The target was an AraC family transcriptional regulator from Bacillales, possibly a single domain of it. Its site combined an exposed strand edge with a largely hydrophobic helical surface.

Target sequence: MPKVYPQGLPMIRNRHAGYVMDADLALINAMARLVDCLSSPGDDHLIAPLITDEIFIRLLRSPIGVYVAETVFAESNVQRVVKAIDWLQNNFSQPFKIADLAEMVHLSESSFREHFKSVTAMSPLQYRNVLRLQEARRLMLSNQMDATTACRIVGYASDSQFSREYSRFFGSPPNRDITRWRQKDGI

Starting 65-residue minibinder: MDVEKLIPNPEELKRILNDAFKDFAVKYFGPDDDKIPEMDLTPYAVVDEDGDSRVRVRVEVVRPN

The two are predicted to dock like this:
């Protein structure tokens, strides 16, 4: 990081998987030299790594390089957050400690909270609540479960709190959402 | 322009750079993160608005499971 970006990476929250750059003559030459190197016996294990380093350095110093570097490091932190999300998806109805989840993905609690919010735009607890609301909706609409039963299954203790948070998140109260779905689906 | 006239065997180049990227990232960014995603570099030719041929590189980041 310091050798390529002495000031540190810019704070970019972009997770784009693909970028395009114009290849200048130096980059084209390096790519051609790499292919030629692999065709020459004896050069491939000593010289080729130097040429691949050149190619990657030229890429990272290019106009797209900061986005590529952020995606690479955000991918690693995003992958640790994705592992935490996967755990939450299987455990959202249970209580948990943030410190234990952070430890599971090999981050300090402060780094975990920072990266989790960077990736998801919400805290881990807020994310759990979203998972609860989404599952409750699935139970009500796909399994024809009543709102009170779905509320309890996903871990809400209060029907009124469930209804308020459901309405805030989905834009309609649970009972109206059920009525609209059953009218549209003809079940 | 055919990119193979300037950069022979672009599929072999893509494979080699993908294999090498993790070692590069550790060397220059340090060992603090060993879950570095794969990177594919694909050179291709385009014709610009003036009719001139250019080479572009598409960079794709591929996450491991």
């Amino acid at each position: 990081m310091p050798k390529v970006y002495p000031q540190g990476l810019p704070m970019i929250r972009n997770r784009h998987a693909g970028y395009v750059m114009d290849a200048d003559l130096a980059l084209i030459n390096a790519m051609a030299r790499l292919v030629d190197c692999l065709s020459s016996p004896g050069d491939d294990h000593l010289i080729a790594p130097l040429i691949t380093d050149e190619i990657f350095i030229r890429l990272l110093r290019s106009p797209i390089g900061v986005y590529v570097a952020e995606t690479v490091f955000a991918e690693s932190n995003v992958q640790r957050v994705v592992k935490a999300i996967d755990w939450l998806q299987n455990n959202f109805s249970q209580p948990f400690k943030i410190a234990d989840l952070a430890e599971m993905v090999h981050l300090s609690e402060s780094s975990f909270r920072e990266h989790f919010k960077s990736v998801t735009a919400m805290s881990p607890l807020q994310y759990r609540n979203v998972l609860r609301l989404q599952e409750a909706r699935r139970l009500m609409l796909s399994n024809q479960m009543d709102a009170t039963t779905a509320c309890r299954i996903v871990g809400y203790a209060s029907d009124s709190q469930f209804s308020r948070e459901y309405s805030r998140f989905f834009g309609s109260p649970p009972n109206r959402d059920i009525t609209r779905w059953r009218q549209k689906d003809g079940i | 322009m055919d990119v193979e006239k300037l950069i022979p065997n672009p599929e072999e180049l893509k494979r080699i750079l993908n294999d090498a990227f993790k070692d590069f990232a550790v060397k220059y960014f340090g060992p603090d993160d060993d879950k570095i995603p794969e990177m594919d570099l694909t050179p291709y030719a385009v014709v610009d608005e003036d009719g001139d041929s250019r080479v572009r590189v598409r960079v794709e980041v591929v996450r491991p499971n």

The binder's second strand paired with target residues A17 to A23, while its first helix lay across target L34, T52, D53 and F56. Each mutant was built on the incumbent, the best design so far, and compared with it; every change names a binder residue. All structures and binding effects here are computed estimates, untested by experiment.

L17I with A20V ranked far lower. Both sat in the first helix, where I17 kept target L34, I55 and F56 but lost T52, which V20 still touched. Binder F24 also lost target I57 and L60. Beta-branched side chains may have fitted this helix poorly, though neither change was tested alone.

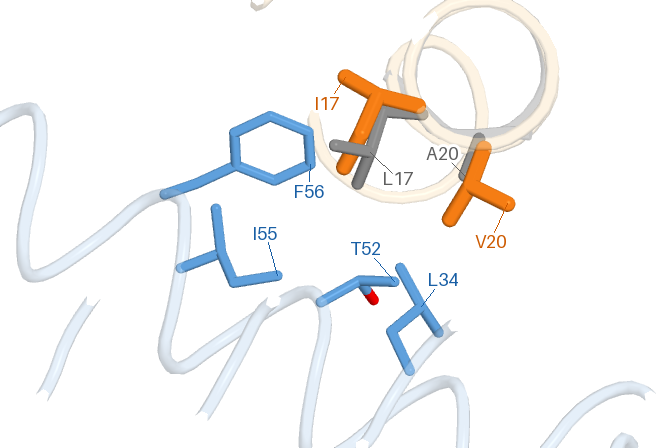
L17I and A20V near target L34, T52, I55 and F56, with old side chains gray, new ones orange and target residues blue. Here and below, any dashes link polar atoms that lie close in one sampled model; the discussion ignores those that don't recur across predictions.

R58I with V61R weakened predicted binding. On the second strand, position 58 only grazed target Y19 and V20 either way. R61 still met target T71 but lost valine's backbone hydrogen bond to target A17, suggesting that a long, charged side chain disturbed the strand pairing.

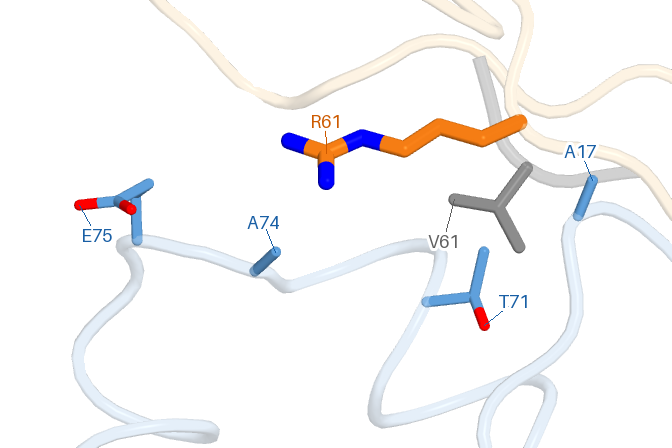
V61R with target A17, T71, A74 and E75.

For L13G with Y28R, predicted binding was much weaker, and the binder could not be placed reliably. Of these first-helix residues, L13 had rested against target M31, L34 and V35, while Y28 only brushed target D53 and I57. Glycine removes a hydrophobic side chain and destabilizes helices, making it the likelier cause.

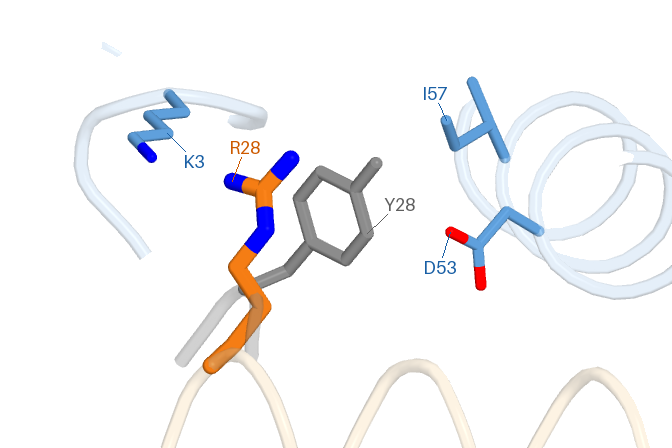
Y28R overlaid on the earlier pose, near target K3, D53 and I57.

The mutant carrying F21E and R54Q ranked lower. The binder shifted, and E21 in the first helix kept target F56 but lost the phenylalanine's contact with V72. On the second strand, Q54 gave up arginine's salt bridge to target D22. Either that loss or a charge on a nonpolar patch could have been responsible.

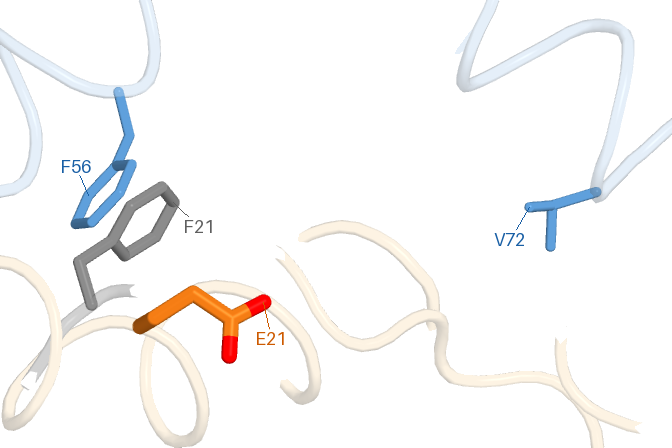
F21E beside target F56 and V72.

L6E, A20V and F24Y together ranked much lower and left the binding mode uncertain. Loop residue L6 had only skimmed target I28 and A32, whereas A20 faced target T52 and F24 nestled among target D53, F56, I57 and L60. A larger residue at 20 or a hydroxyl at 24 may have crowded the helix.

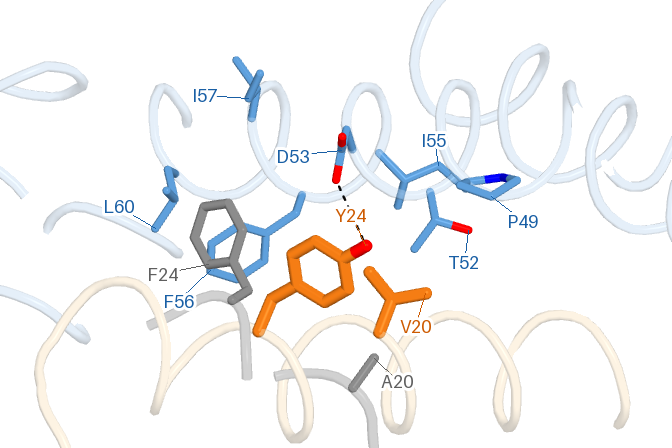
F24Y and A20V among target P49, T52, D53, I55, F56, I57 and L60.

Predicted binding was also far weaker with F24L and D33N, which gave no dependable placement. Loop residue D33 had made no lasting target contact, so suspicion fell on position 24. Leucine is hydrophobic but probably could not span the surface that the aromatic ring had covered.

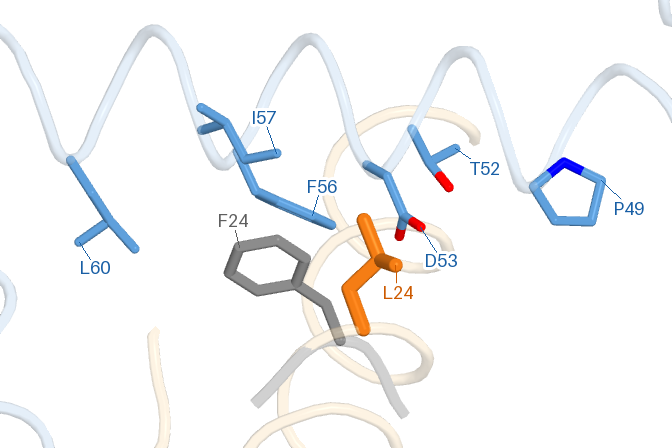
F24L overlaid on the earlier pose, with target P49, T52, D53, F56, I57 and L60.

L17F combined with F24A ranked far below the incumbent. In a shifted pose, A24 retained only target F56, while F17 met target M31 and L34 but lost T52, I55 and F56. Extra bulk at one helix position evidently did not compensate for its removal at the other.

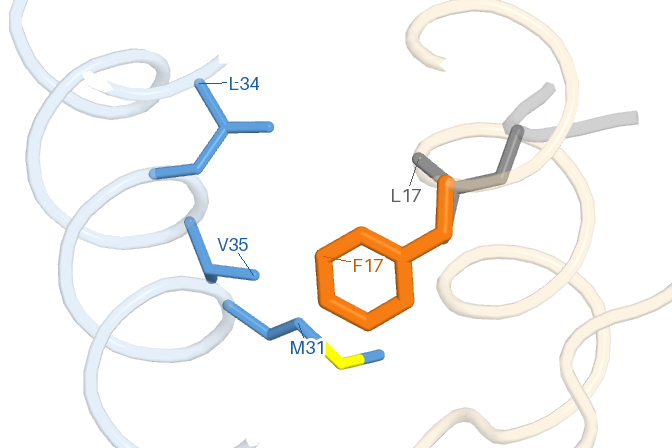
L17F near target M31, L34 and V35, with the old binder overlaid on the new pose.

P8V with M39E made predicted binding much weaker, and no convincing complex emerged. Loop residue P8 had been marginal to target V35, but M39 on the first strand had lain against target F56 and L59. Burying a carboxylate there would be costly, although losing proline could also have loosened the loop.

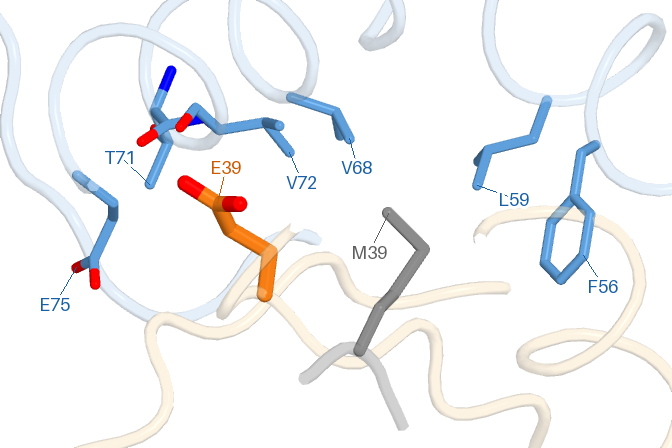
M39E overlaid on the earlier pose, among target F56, L59, V68, T71, V72 and E75.

L13R with F21Y ranked lower. Y21 preserved the contacts with target F56 and V72, whereas R13 lost target M31 and L34 and scarcely reached V35. Binder L17 also slipped off target L34, T52 and I55. The pattern suggested that position 13 needed a nonpolar side chain to seat the helix.

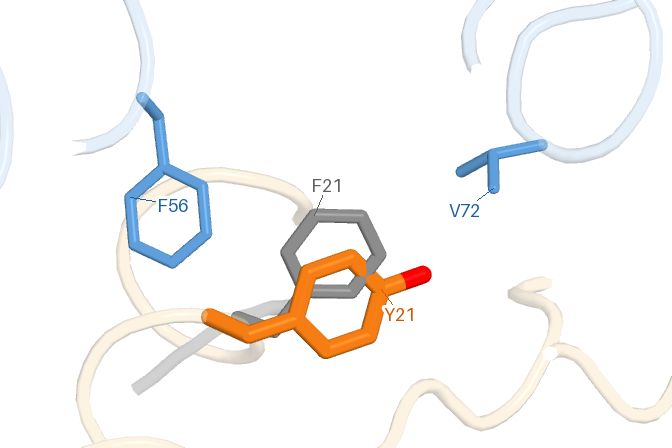
F21Y beside target F56 and V72, with the old binder overlaid on the new pose.

The loop changes I7L, D33A and R63L left predicted binding about the same, and the incumbent stayed. L7 lost isoleucine's contacts with target I28 and M31, position 33 remained off the interface, and L63 settled against target R15. Gains and losses may have cancelled.

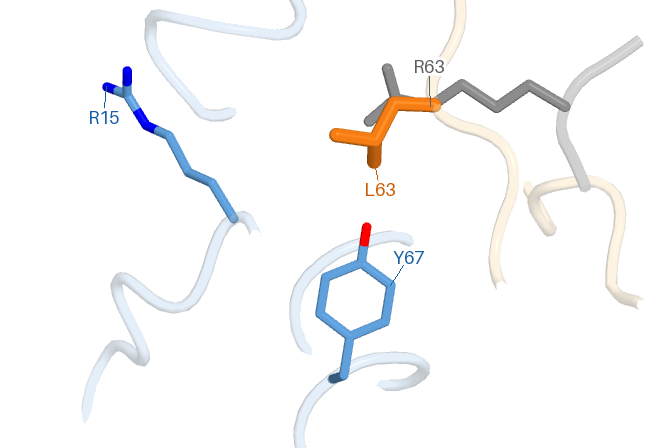
R63L near target R15 and Y67, with the old binder overlaid on the new pose.

I16A with P31M ranked higher and became the incumbent. In the first helix, A16 gave up most of isoleucine's contact with target L38. In the following loop, methionine reached target V72 and F73, where proline had made no stable contact, and binder Y28 gained a hydrogen bond to target D53. The added hydrophobic cover plausibly outweighed the loss at 16.

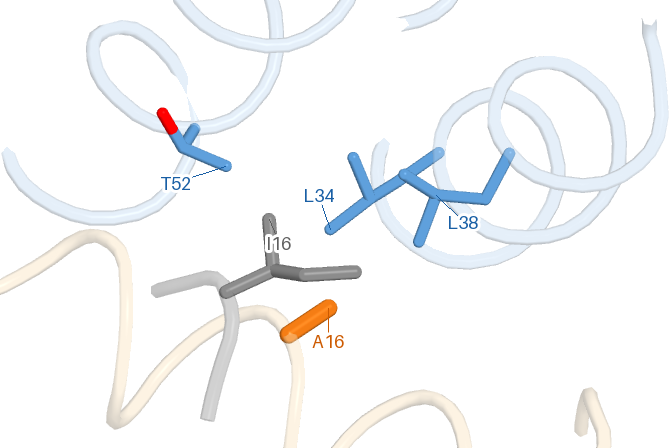
I16A near target L34, L38 and T52.

L6A with R58N strengthened predicted binding, and both were carried forward. Loop position 6 remained only loosely in touch with target I28, as did strand position 58 with target Y19. Binder I7 picked up contact with target I28, but such small differences did not clearly explain the gain.

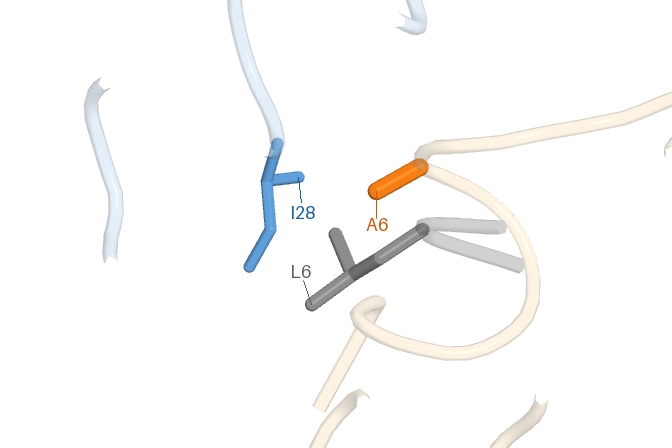
L6A near target I28.

E60D with R63L ranked level with the incumbent and was not kept. Strand position 60 stayed peripheral to target A17 and G18. L63 kept the backbone hydrogen bond to target R15 and contact with R15 and T71, though it lost A74. The backbone seemed to matter more here than the side chain.

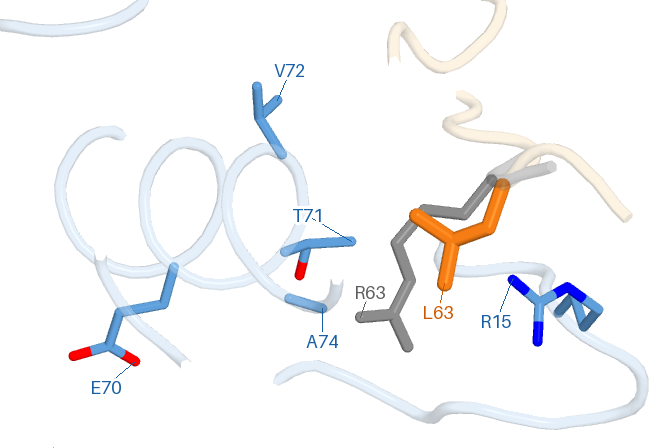
R63L with target R15, E70, T71, V72 and A74.

With L13I, K27R and V61I, predicted binding was stronger, and this mutant became the incumbent. In the helix, I13 kept target M31 and V35 but lost L34, and R27 preserved the salt bridge to target D53. I61 retained its backbone bond to target A17 and contact with T71 while adding Y19 and V68. That fuller packing was a plausible source of the gain, though it was not isolated.

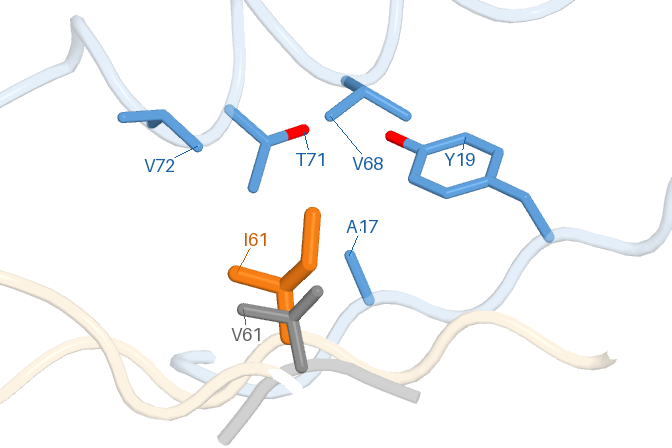
V61I among target A17, Y19, V68, T71 and V72.

F29L with R54E ranked far lower. The smaller L29 in the first helix held target F73 but lost L60. Strand position 54, by then without a persistent contact, now put a negative charge near target D22, and binder R56 lost its packing against target M21 and D22. Repulsion and reduced hydrophobic cover could both have contributed.

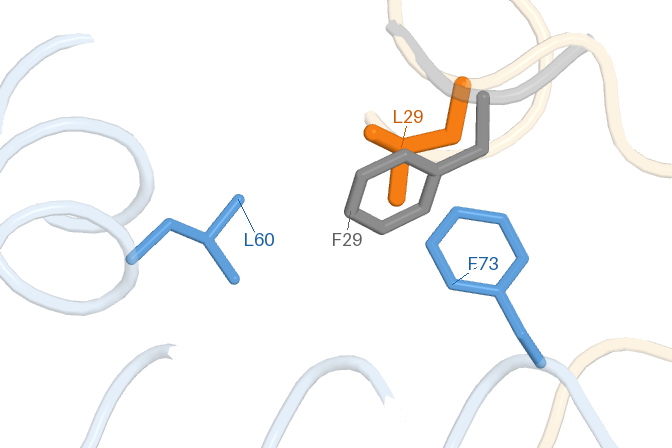
F29L beside target L60 and F73, with the old binder overlaid on the new pose.

The best design carried L6A, L13I, I16A, K27R, P31M, R58N and V61I. It ranked far higher than the start, with a confidently predicted interface.

Final sequence: MDVEKAIPNPEEIKRALNDAFKDFAVRYFGMDDDKIPEMDLTPYAVVDEDGDSRVRVNVEIVRPN

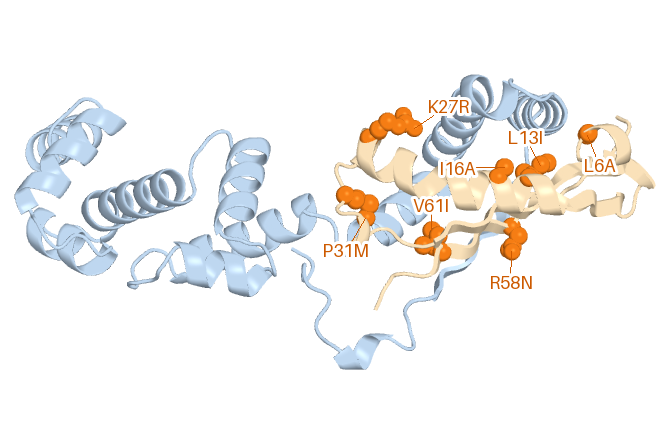
The final complex, with the target pale blue, the binder pale orange and side chains that differ from the start as orange spheres.

The predictions favored a binder that paired along the target's strand edge and covered the neighboring hydrophobic surface, though the grouped changes leave individual preferences as inferences. On the strand, binder V55, V57, V59 and I61 made backbone bonds to target A23, M21, Y19 and A17, with a branched hydrophobic residue preferred at 61. Positive residues suited the target's acids, with binder R56 at target D22 and K27 or R27 at target D53.

In the helix, the favored pattern was leucine or isoleucine at 13, leucine at 17, a small alanine at 20, and phenylalanine at 21, 24 and 29, together covering the target from M31 and V35 through F56 and L60 to V72 and F73. Binder methionines at 31 and 39 added cover over target V72 and over target F56 and L59, respectively. The predictions argued against charges at binder positions 13, 21, 39 and 61, glycine at 13, valine at 20, any tested replacement of L17 or F24, a smaller residue at 29, and an acid facing target D22.